Substitutions in an antibody Fv against a NERD domain-containing protein

The target was a NERD domain-containing protein from Verrucomicrobiota, or possibly one domain of it.

Target sequence: MVIESIRQFNHAVPFVPYEIHMASGEHYDVPHPDFISISPRGSFVVVIDAKERPHHLNALLIERATLLNGQKRRRLRKRP

Starting Fv: VH: EVTLKESGPALVKPTQTLTLTCTFSGFSFTTSIGGIGWIRQPPGKALEWLANINKNDEKAYNPSLKNRLTISKDTSKNQVVLTMTNMDPVDTATYYCARSMYPFFSVWGQGTMVTVSS VL: DIQMTQSPSSLSASVGDRVTITCLASEDVSYNFAWYQQKPGKAPKLLIYAARLLYSGVPSRFSGSGSGTDYTLTISSLQPEDFATYYCQQSYNGLFTFGGGTKVEIK

Co-folded model of the target and the binder:
Amino acid sequence: MVIESIRQFNHAVPFVPYEIHMASGEHYDVPHPDFISISPRGSFVVVIDAKERPHHLNALLIERATLLNGQKRRRLRKRP
Amino acid sequence: EVTLKESGPALVKPTQTLTLTCTFSGFSFTTSIGGIGWIRQPPGKALEWLANINKNDEKAYNPSLKNRLTISKDTSKNQVVLTMTNMDPVDTATYYCARSMYPFFSVWGQGTMVTVSS
Amino acid sequence: DIQMTQSPSSLSASVGDRVTITCLASEDVSYNFAWYQQKPGKAPKLLIYAARLLYSGVPSRFSGSGSGTDYTLTISSLQPEDFATYYCQQSYNGLFTFGGGTKVEIK
């Protein structure tokens, strides 16, 4: 599940900023682990943006999470 | 909206201790992430980071100045206080407080000029 | 301690020019990197964070790029309000270092 990848990214040493991409096409940036809080069951996350606004994101609608370290976006071969 | 304003003396004599206060609004140390940082800029020169403090009272200091700096907060007054000991003419600078979102400073105060001279 | 080498220290350019400013970090900072604009007598303003993310309200002619130790700020078409001094900043391990600044002047 994408939530497990997000947990791994949050604990990476060194930390690398990453993006959360929603099925809607919107994205949310995580420049530091404190910008994101994962619910206890992993059913949703809260992301604070750089303007300090909270965004509540349904985990089922998260399409992917992508590190900003220059890795190219994964191309989907088949959409779910 | 987040606002910050620095206050303190405009003139300090060498060897004295400088105390600066940052009064802020638009966020809360009890509910918001991050904290407040202090940065200075000598006239015509580059920015220099001094110290940060966050809601959990976690503090970080510029290692070259660590023995001269103390940062503290008063959450009931929406204030952060920076103390710098043993001031010298080379410490003459504009001192800024800024909203620290951990890896960046999103909003800055207007700055306060502090001159150190006899 | 991580040191920052910002270049050039100054440049002259005309309105409409493409401007590129570079910072080199002494170690890999893994995108923990920001750019600021400062006009004379004013406080700095954040432009770019996480190396390439545009801060809200910043015009799209500003962009950040780079990785590892090498980072670049680009202004695709310089405007009159862009004549200012620019600073890079790294934020490794909760410590902060600014570059020496780049003054962008009217040619």

Antibody residues carry the prefix H: (heavy chain) or L: (light chain) and are numbered sequentially along each chain. Unprefixed residues belong to the target.

The site combined nonpolar surfaces, including P17, P31, F35, I48, A50 and L68, with charged residues such as D34 and E52. The heavy chain covered the helical residues D34 and F35, and H:R99 formed a salt bridge with E52. The light chain lay mainly against the neighbouring loops. All structures and outcomes described here came from computation, and none was measured in the laboratory. Each mutant was built on the current lead, initially the starting Fv, and compared with it.

The double mutant H:Y102I/L:S30G ranked far worse. In CDR-H3, H:Y102 had rested against H32 and D34 and hydrogen-bonded to D34, whereas L:S30 in CDR-L1 only grazed the stretch from P14 to P17. The mutant could not be placed reliably on the target. Losing the tyrosine's ring and hydroxyl was a plausible cause, although glycine may also have loosened CDR-L1.

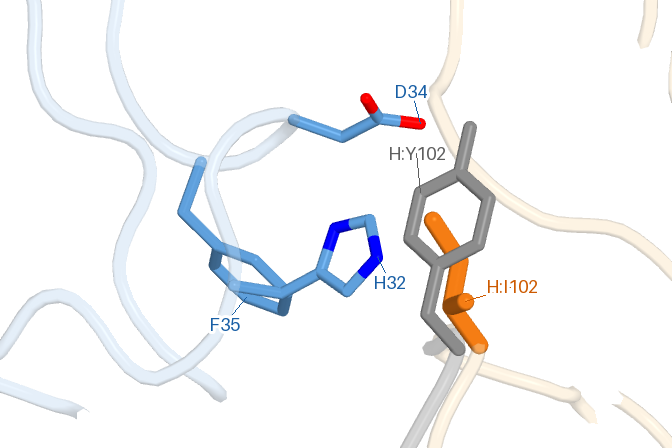
H:Y102I beside H32, D34 and F35, with the old side chain in gray, the new one in orange and target residues in blue. These views use one predicted model apiece and draw its polar contacts as dashes; the text goes by what most predictions agree on, which may be fewer bonds.

L:N32R/L:Y49N also ranked far worse. L:N32 in CDR-L1 had hydrogen-bonded to the F15 backbone, and the framework residue L:Y49 had covered P31 and A50. No dependable complex emerged, so the cost of introducing a long, charged arginine could not be separated from that of removing an aromatic ring.

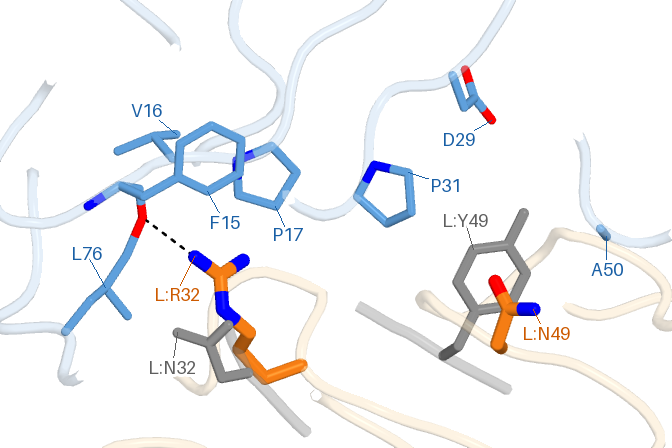
L:N32R/L:Y49N with target residues including F15, P31 and A50.

H:M101F/L:A50W fared much worse than the current lead. The flexible H:M101 in CDR-H3 had fitted against F35 and E52, and the small L:A50 in CDR-L2 against P17. Either rigid aromatic replacement might have crowded the interface, but the modelled arrangement was too uncertain to tell.

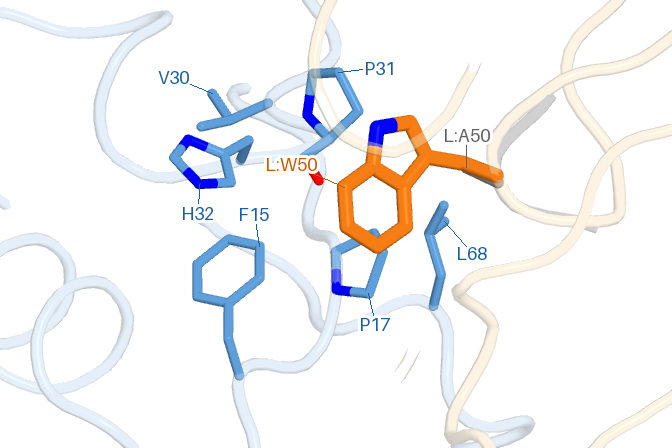
L:A50W superimposed on the earlier design's pose, near F15, P17, P31 and L68.

The single substitution H:G34S, in CDR-H1, ranked far worse and left the Fv without a credible position on the target. The glycine had made no consistent target contact, so contacts did not explain the result. Glycine allows tight packing and unusual backbone angles, and it may have supported the loop's shape.

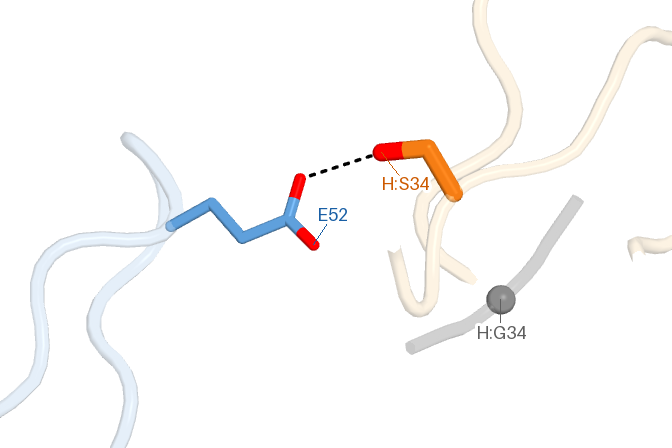
H:G34S shown with target residue E52.

With H:I33V, the design ranked worse. Valine touched D34, F35 and I48 from CDR-H1 just as isoleucine had, but the hydrogen bond between H:Y102 and D34 disappeared. Shortening the side chain by one carbon apparently altered the fit enough to disturb a neighbouring loop.

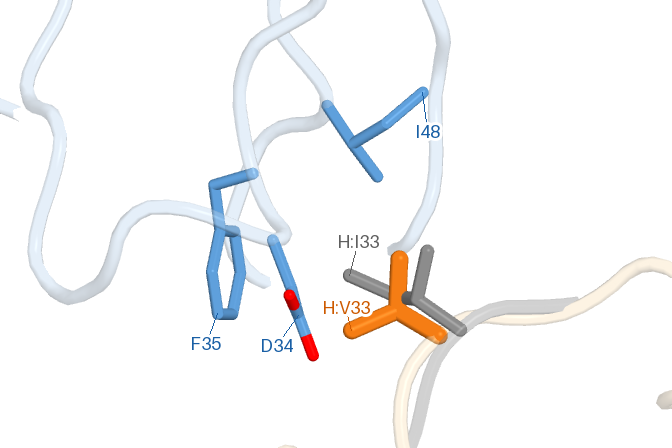
H:I33V beside D34, F35 and I48.

H:F104I/L:Y55F likewise ranked worse. In CDR-H3, H:F104 had lain against P31, F35 and A50, whereas isoleucine scarcely reached A50. In CDR-L2, L:F55 kept the tyrosine's contact with A50 but not with K51. H:Y102 also lost both its packing and its hydrogen bond with D34. The missing ring at H:104 seemed the larger change, though neither substitution was tested alone.

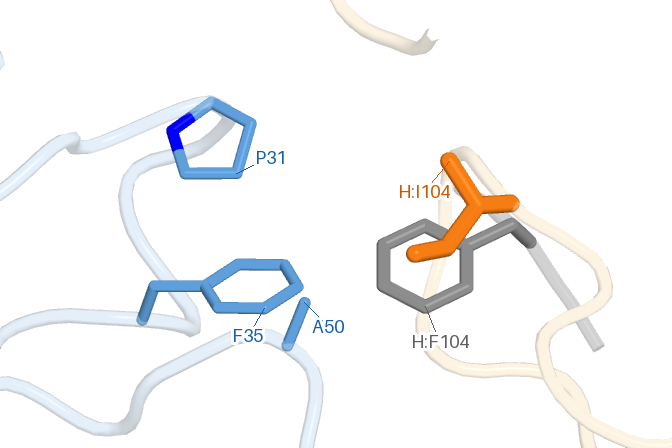
H:F104I among P31, F35 and A50.

H:F104R ranked far worse. The phenylalanine's contacts with P31, F35 and A50 gave way to a complex that could not be modelled with confidence. Burying a charge among nonpolar groups is costly, and together with the isoleucine mutant this suggested that the patch preferred a large, uncharged ring.

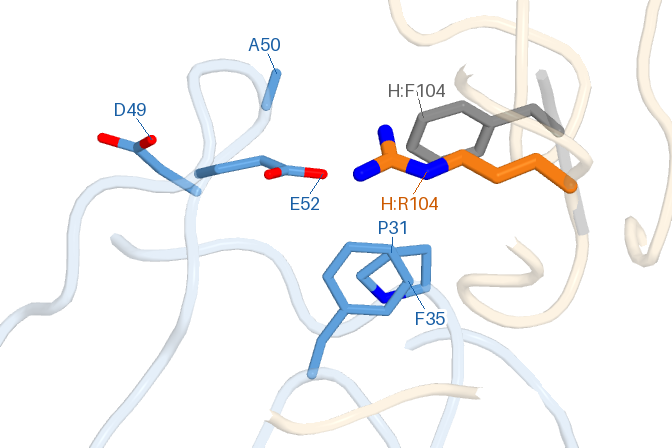
H:F104R with P31, F35, D49, A50 and E52.

A far worse ranking also followed L:Y31R in CDR-L1. The tyrosine had leaned on P17, L68 and N69, while the mutant had no well-defined placement. A flexible, charged side chain was probably a poor substitute for the flat ring against proline and leucine.

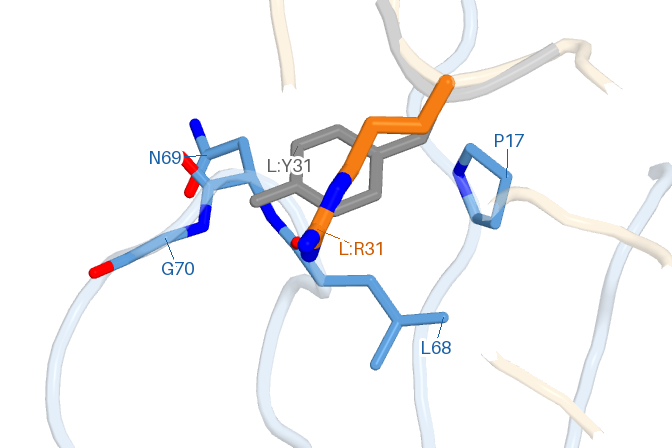
L:Y31R overlaid on the earlier design's pose, near P17, L68 and N69.

At the same position, L:Y31F ranked about the same as the current lead and was not kept. Phenylalanine preserved the contacts with P17, L68 and N69. Set beside the arginine result, this implied that the ring did the useful work and the hydroxyl was dispensable.

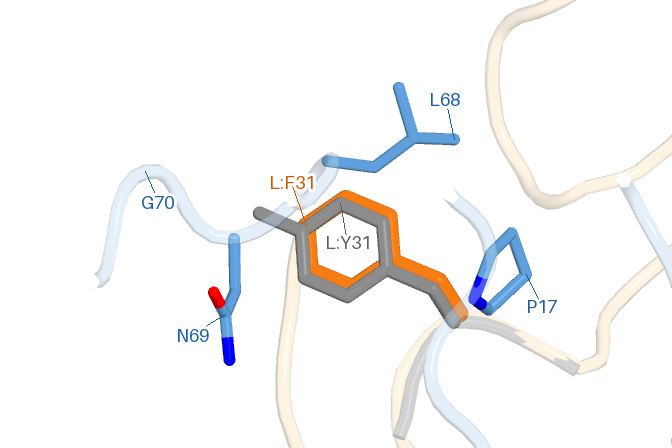
L:Y31F beside P17, L68, N69 and G70.

L:S56L, in CDR-L2, left the ranking essentially unchanged, so serine was retained. Both side chains touched K51. The added hydrophobic bulk found no new partner, which probably explained why it brought no benefit.

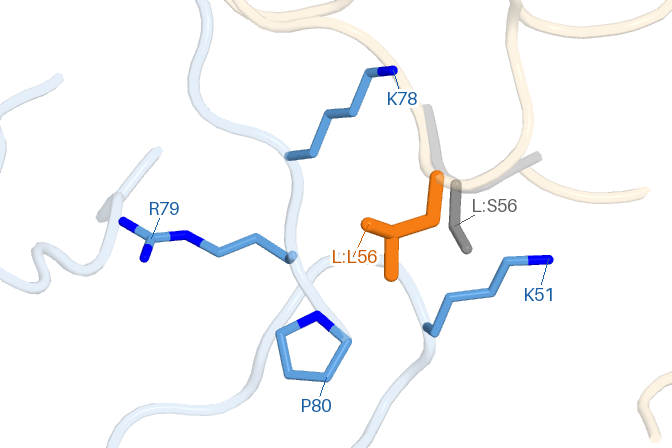
L:S56L with K51, K78, R79 and P80.

H:P103I ranked better and became the current lead. The CDR-H3 proline had contacted P31 and H32. Isoleucine kept only P31, but the adjacent H:Y102 gained contact with F35. Because proline restricts the backbone, replacing it may have let the loop settle more favorably while still offering P31 a nonpolar surface.

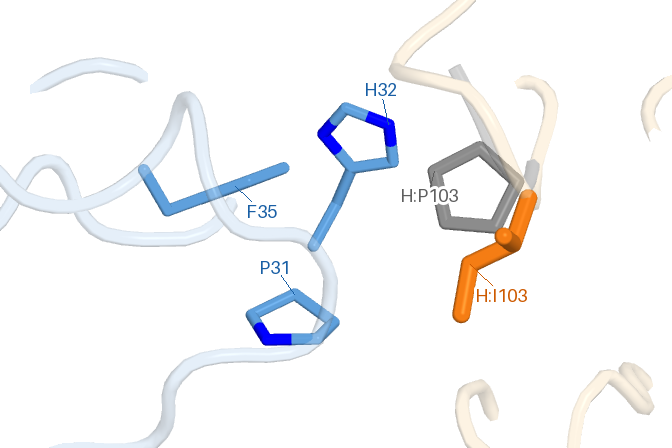
H:P103I beside P31, H32 and F35.

On this new background, H:I33Y/L:R52W ranked far worse. H:I33 had fitted against D34, F35 and I48, and L:R52 in CDR-L2 had touched L68. The mutant yielded no trustworthy complex. Tyrosine may have been too large for a position already sensitive to shortening, but the bulky, uncharged tryptophan could equally have been responsible.

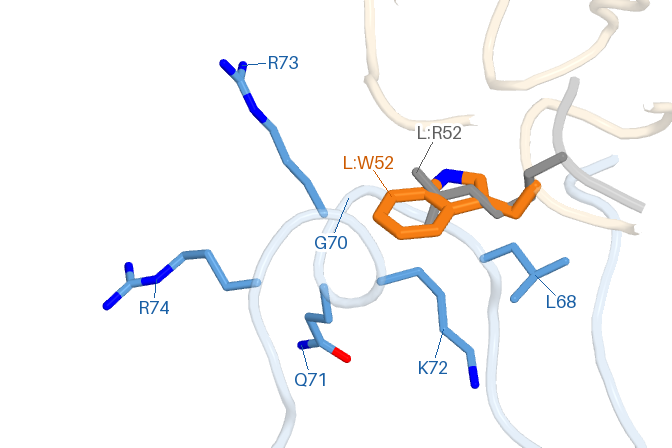
L:R52W near L68 and the target segment from G70 to R74.

L:A50L/L:L53Y ranked roughly level with the current lead and was not carried forward. Within CDR-L2, L:L50 added P31 to the alanine's contact with P17. L:Y53 kept D29, gave up L68, and both touched and hydrogen-bonded to E19. Meanwhile L:Y49 exchanged P31 for packing and a hydrogen bond with D29, and L:Y31 lost P17. The gains and losses appeared to cancel.

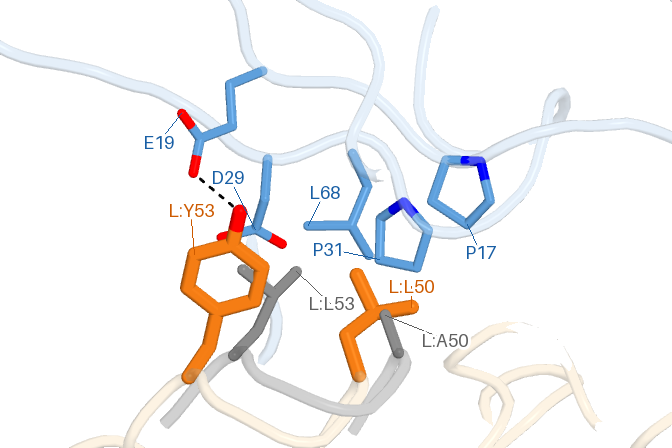
L:A50L/L:L53Y with P17, E19, D29, P31 and L68.

For L:L53V/L:Y55R, the ranking was far worse. These CDR-L2 positions had supplied a leucine against D29 and L68 and a tyrosine against A50 and K51, and after the change the Fv's orientation was uncertain. Valine's shorter reach, or repulsion between arginine and K51, could have contributed.

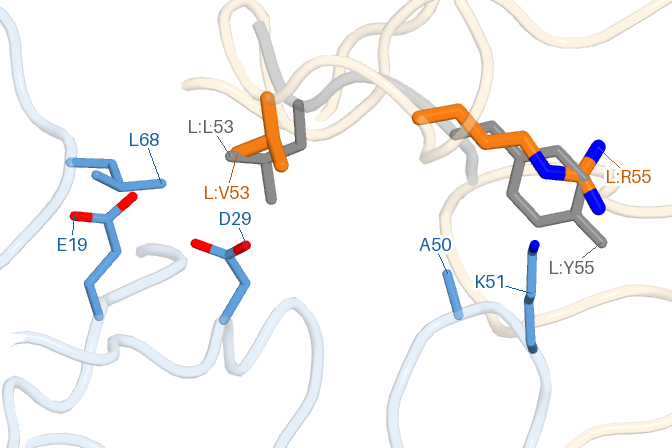
L:L53V/L:Y55R with E19, D29, A50, K51 and L68.

L:S30L/L:N32Y ranked better, and both CDR-L1 substitutions joined H:P103I in the current lead. Where serine had only brushed P14, F15 and P17, leucine packed against P14. The asparagine had by then retained only a glancing contact with F15, and tyrosine restored a hydrogen bond to that residue's backbone. Elsewhere, L:R52 lost contact with L68. The longer side chains probably reached this target loop more easily, although their separate contributions were unknown.

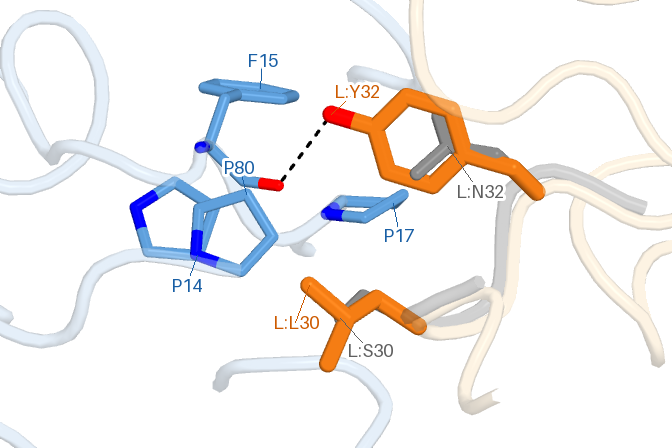
L:S30L/L:N32Y beside P14, F15, P17 and P80.

H:Y102S ranked worse and was discarded. Serine still touched H32 and hydrogen-bonded to D34, and H:I103 gained contact with H32, but the tyrosine's packing against D34 was gone. A hydroxyl alone therefore seemed insufficient at this CDR-H3 position, where the ring appeared to matter too.

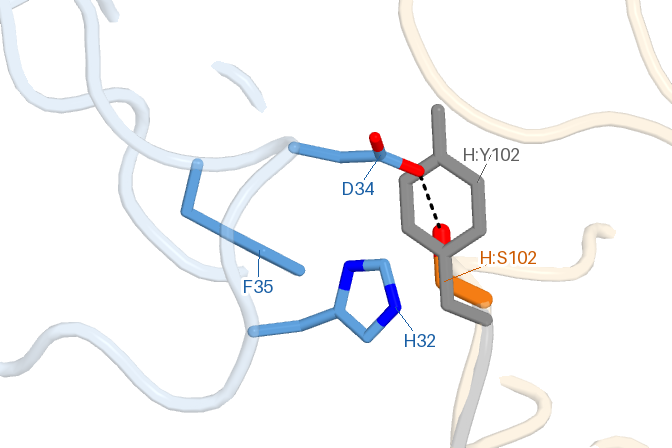
H:Y102S beside H32, D34 and F35.

The best design overall was H:P103I/L:S30L/L:N32Y. It ranked far better than the starting Fv, and its interface was predicted with confidence.

Final Fv: VH: EVTLKESGPALVKPTQTLTLTCTFSGFSFTTSIGGIGWIRQPPGKALEWLANINKNDEKAYNPSLKNRLTISKDTSKNQVVLTMTNMDPVDTATYYCARSMYIFFSVWGQGTMVTVSS VL: DIQMTQSPSSLSASVGDRVTITCLASEDVLYYFAWYQQKPGKAPKLLIYAARLLYSGVPSRFSGSGSGTDYTLTISSLQPEDFATYYCQQSYNGLFTFGGGTKVEIK

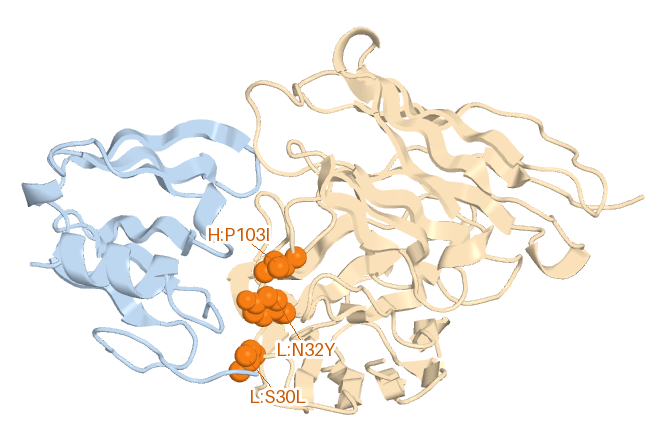
The whole final complex, with the target in pale blue, the Fv in pale orange and the side chains introduced by H:P103I/L:S30L/L:N32Y as orange spheres.

Taken together, the predictions favored a largely hydrophobic heavy-chain surface over P31, F35, I48 and A50, built from isoleucines at H:33 and H:103, methionine at H:101 and phenylalanine at H:104. Tyrosine at H:102 provided both packing and a hydrogen bond to D34. In the final model, salt bridges joined H:R99 to E52 and L:R52 to E19, though neither was tested in isolation. On the light chain, the predictions favored leucine at L:30 paired with tyrosine at L:32 to reach P14 and the F15 backbone, and an aromatic ring at L:31 against L68 and N69. Tyrosines at L:49 and L:55 completed the cover over A50.

The same predictions argued against replacing the rings at H:104 or L:31 with arginine, shrinking H:33 or H:102, and giving up the glycine at H:34. Large aromatics at H:33, H:101, L:50 and L:52 were also suspect, but only on the evidence of double mutants. The preferred binder met the target's nonpolar patches with uncharged side chains of matching size and placed its positive charges beside acidic partners.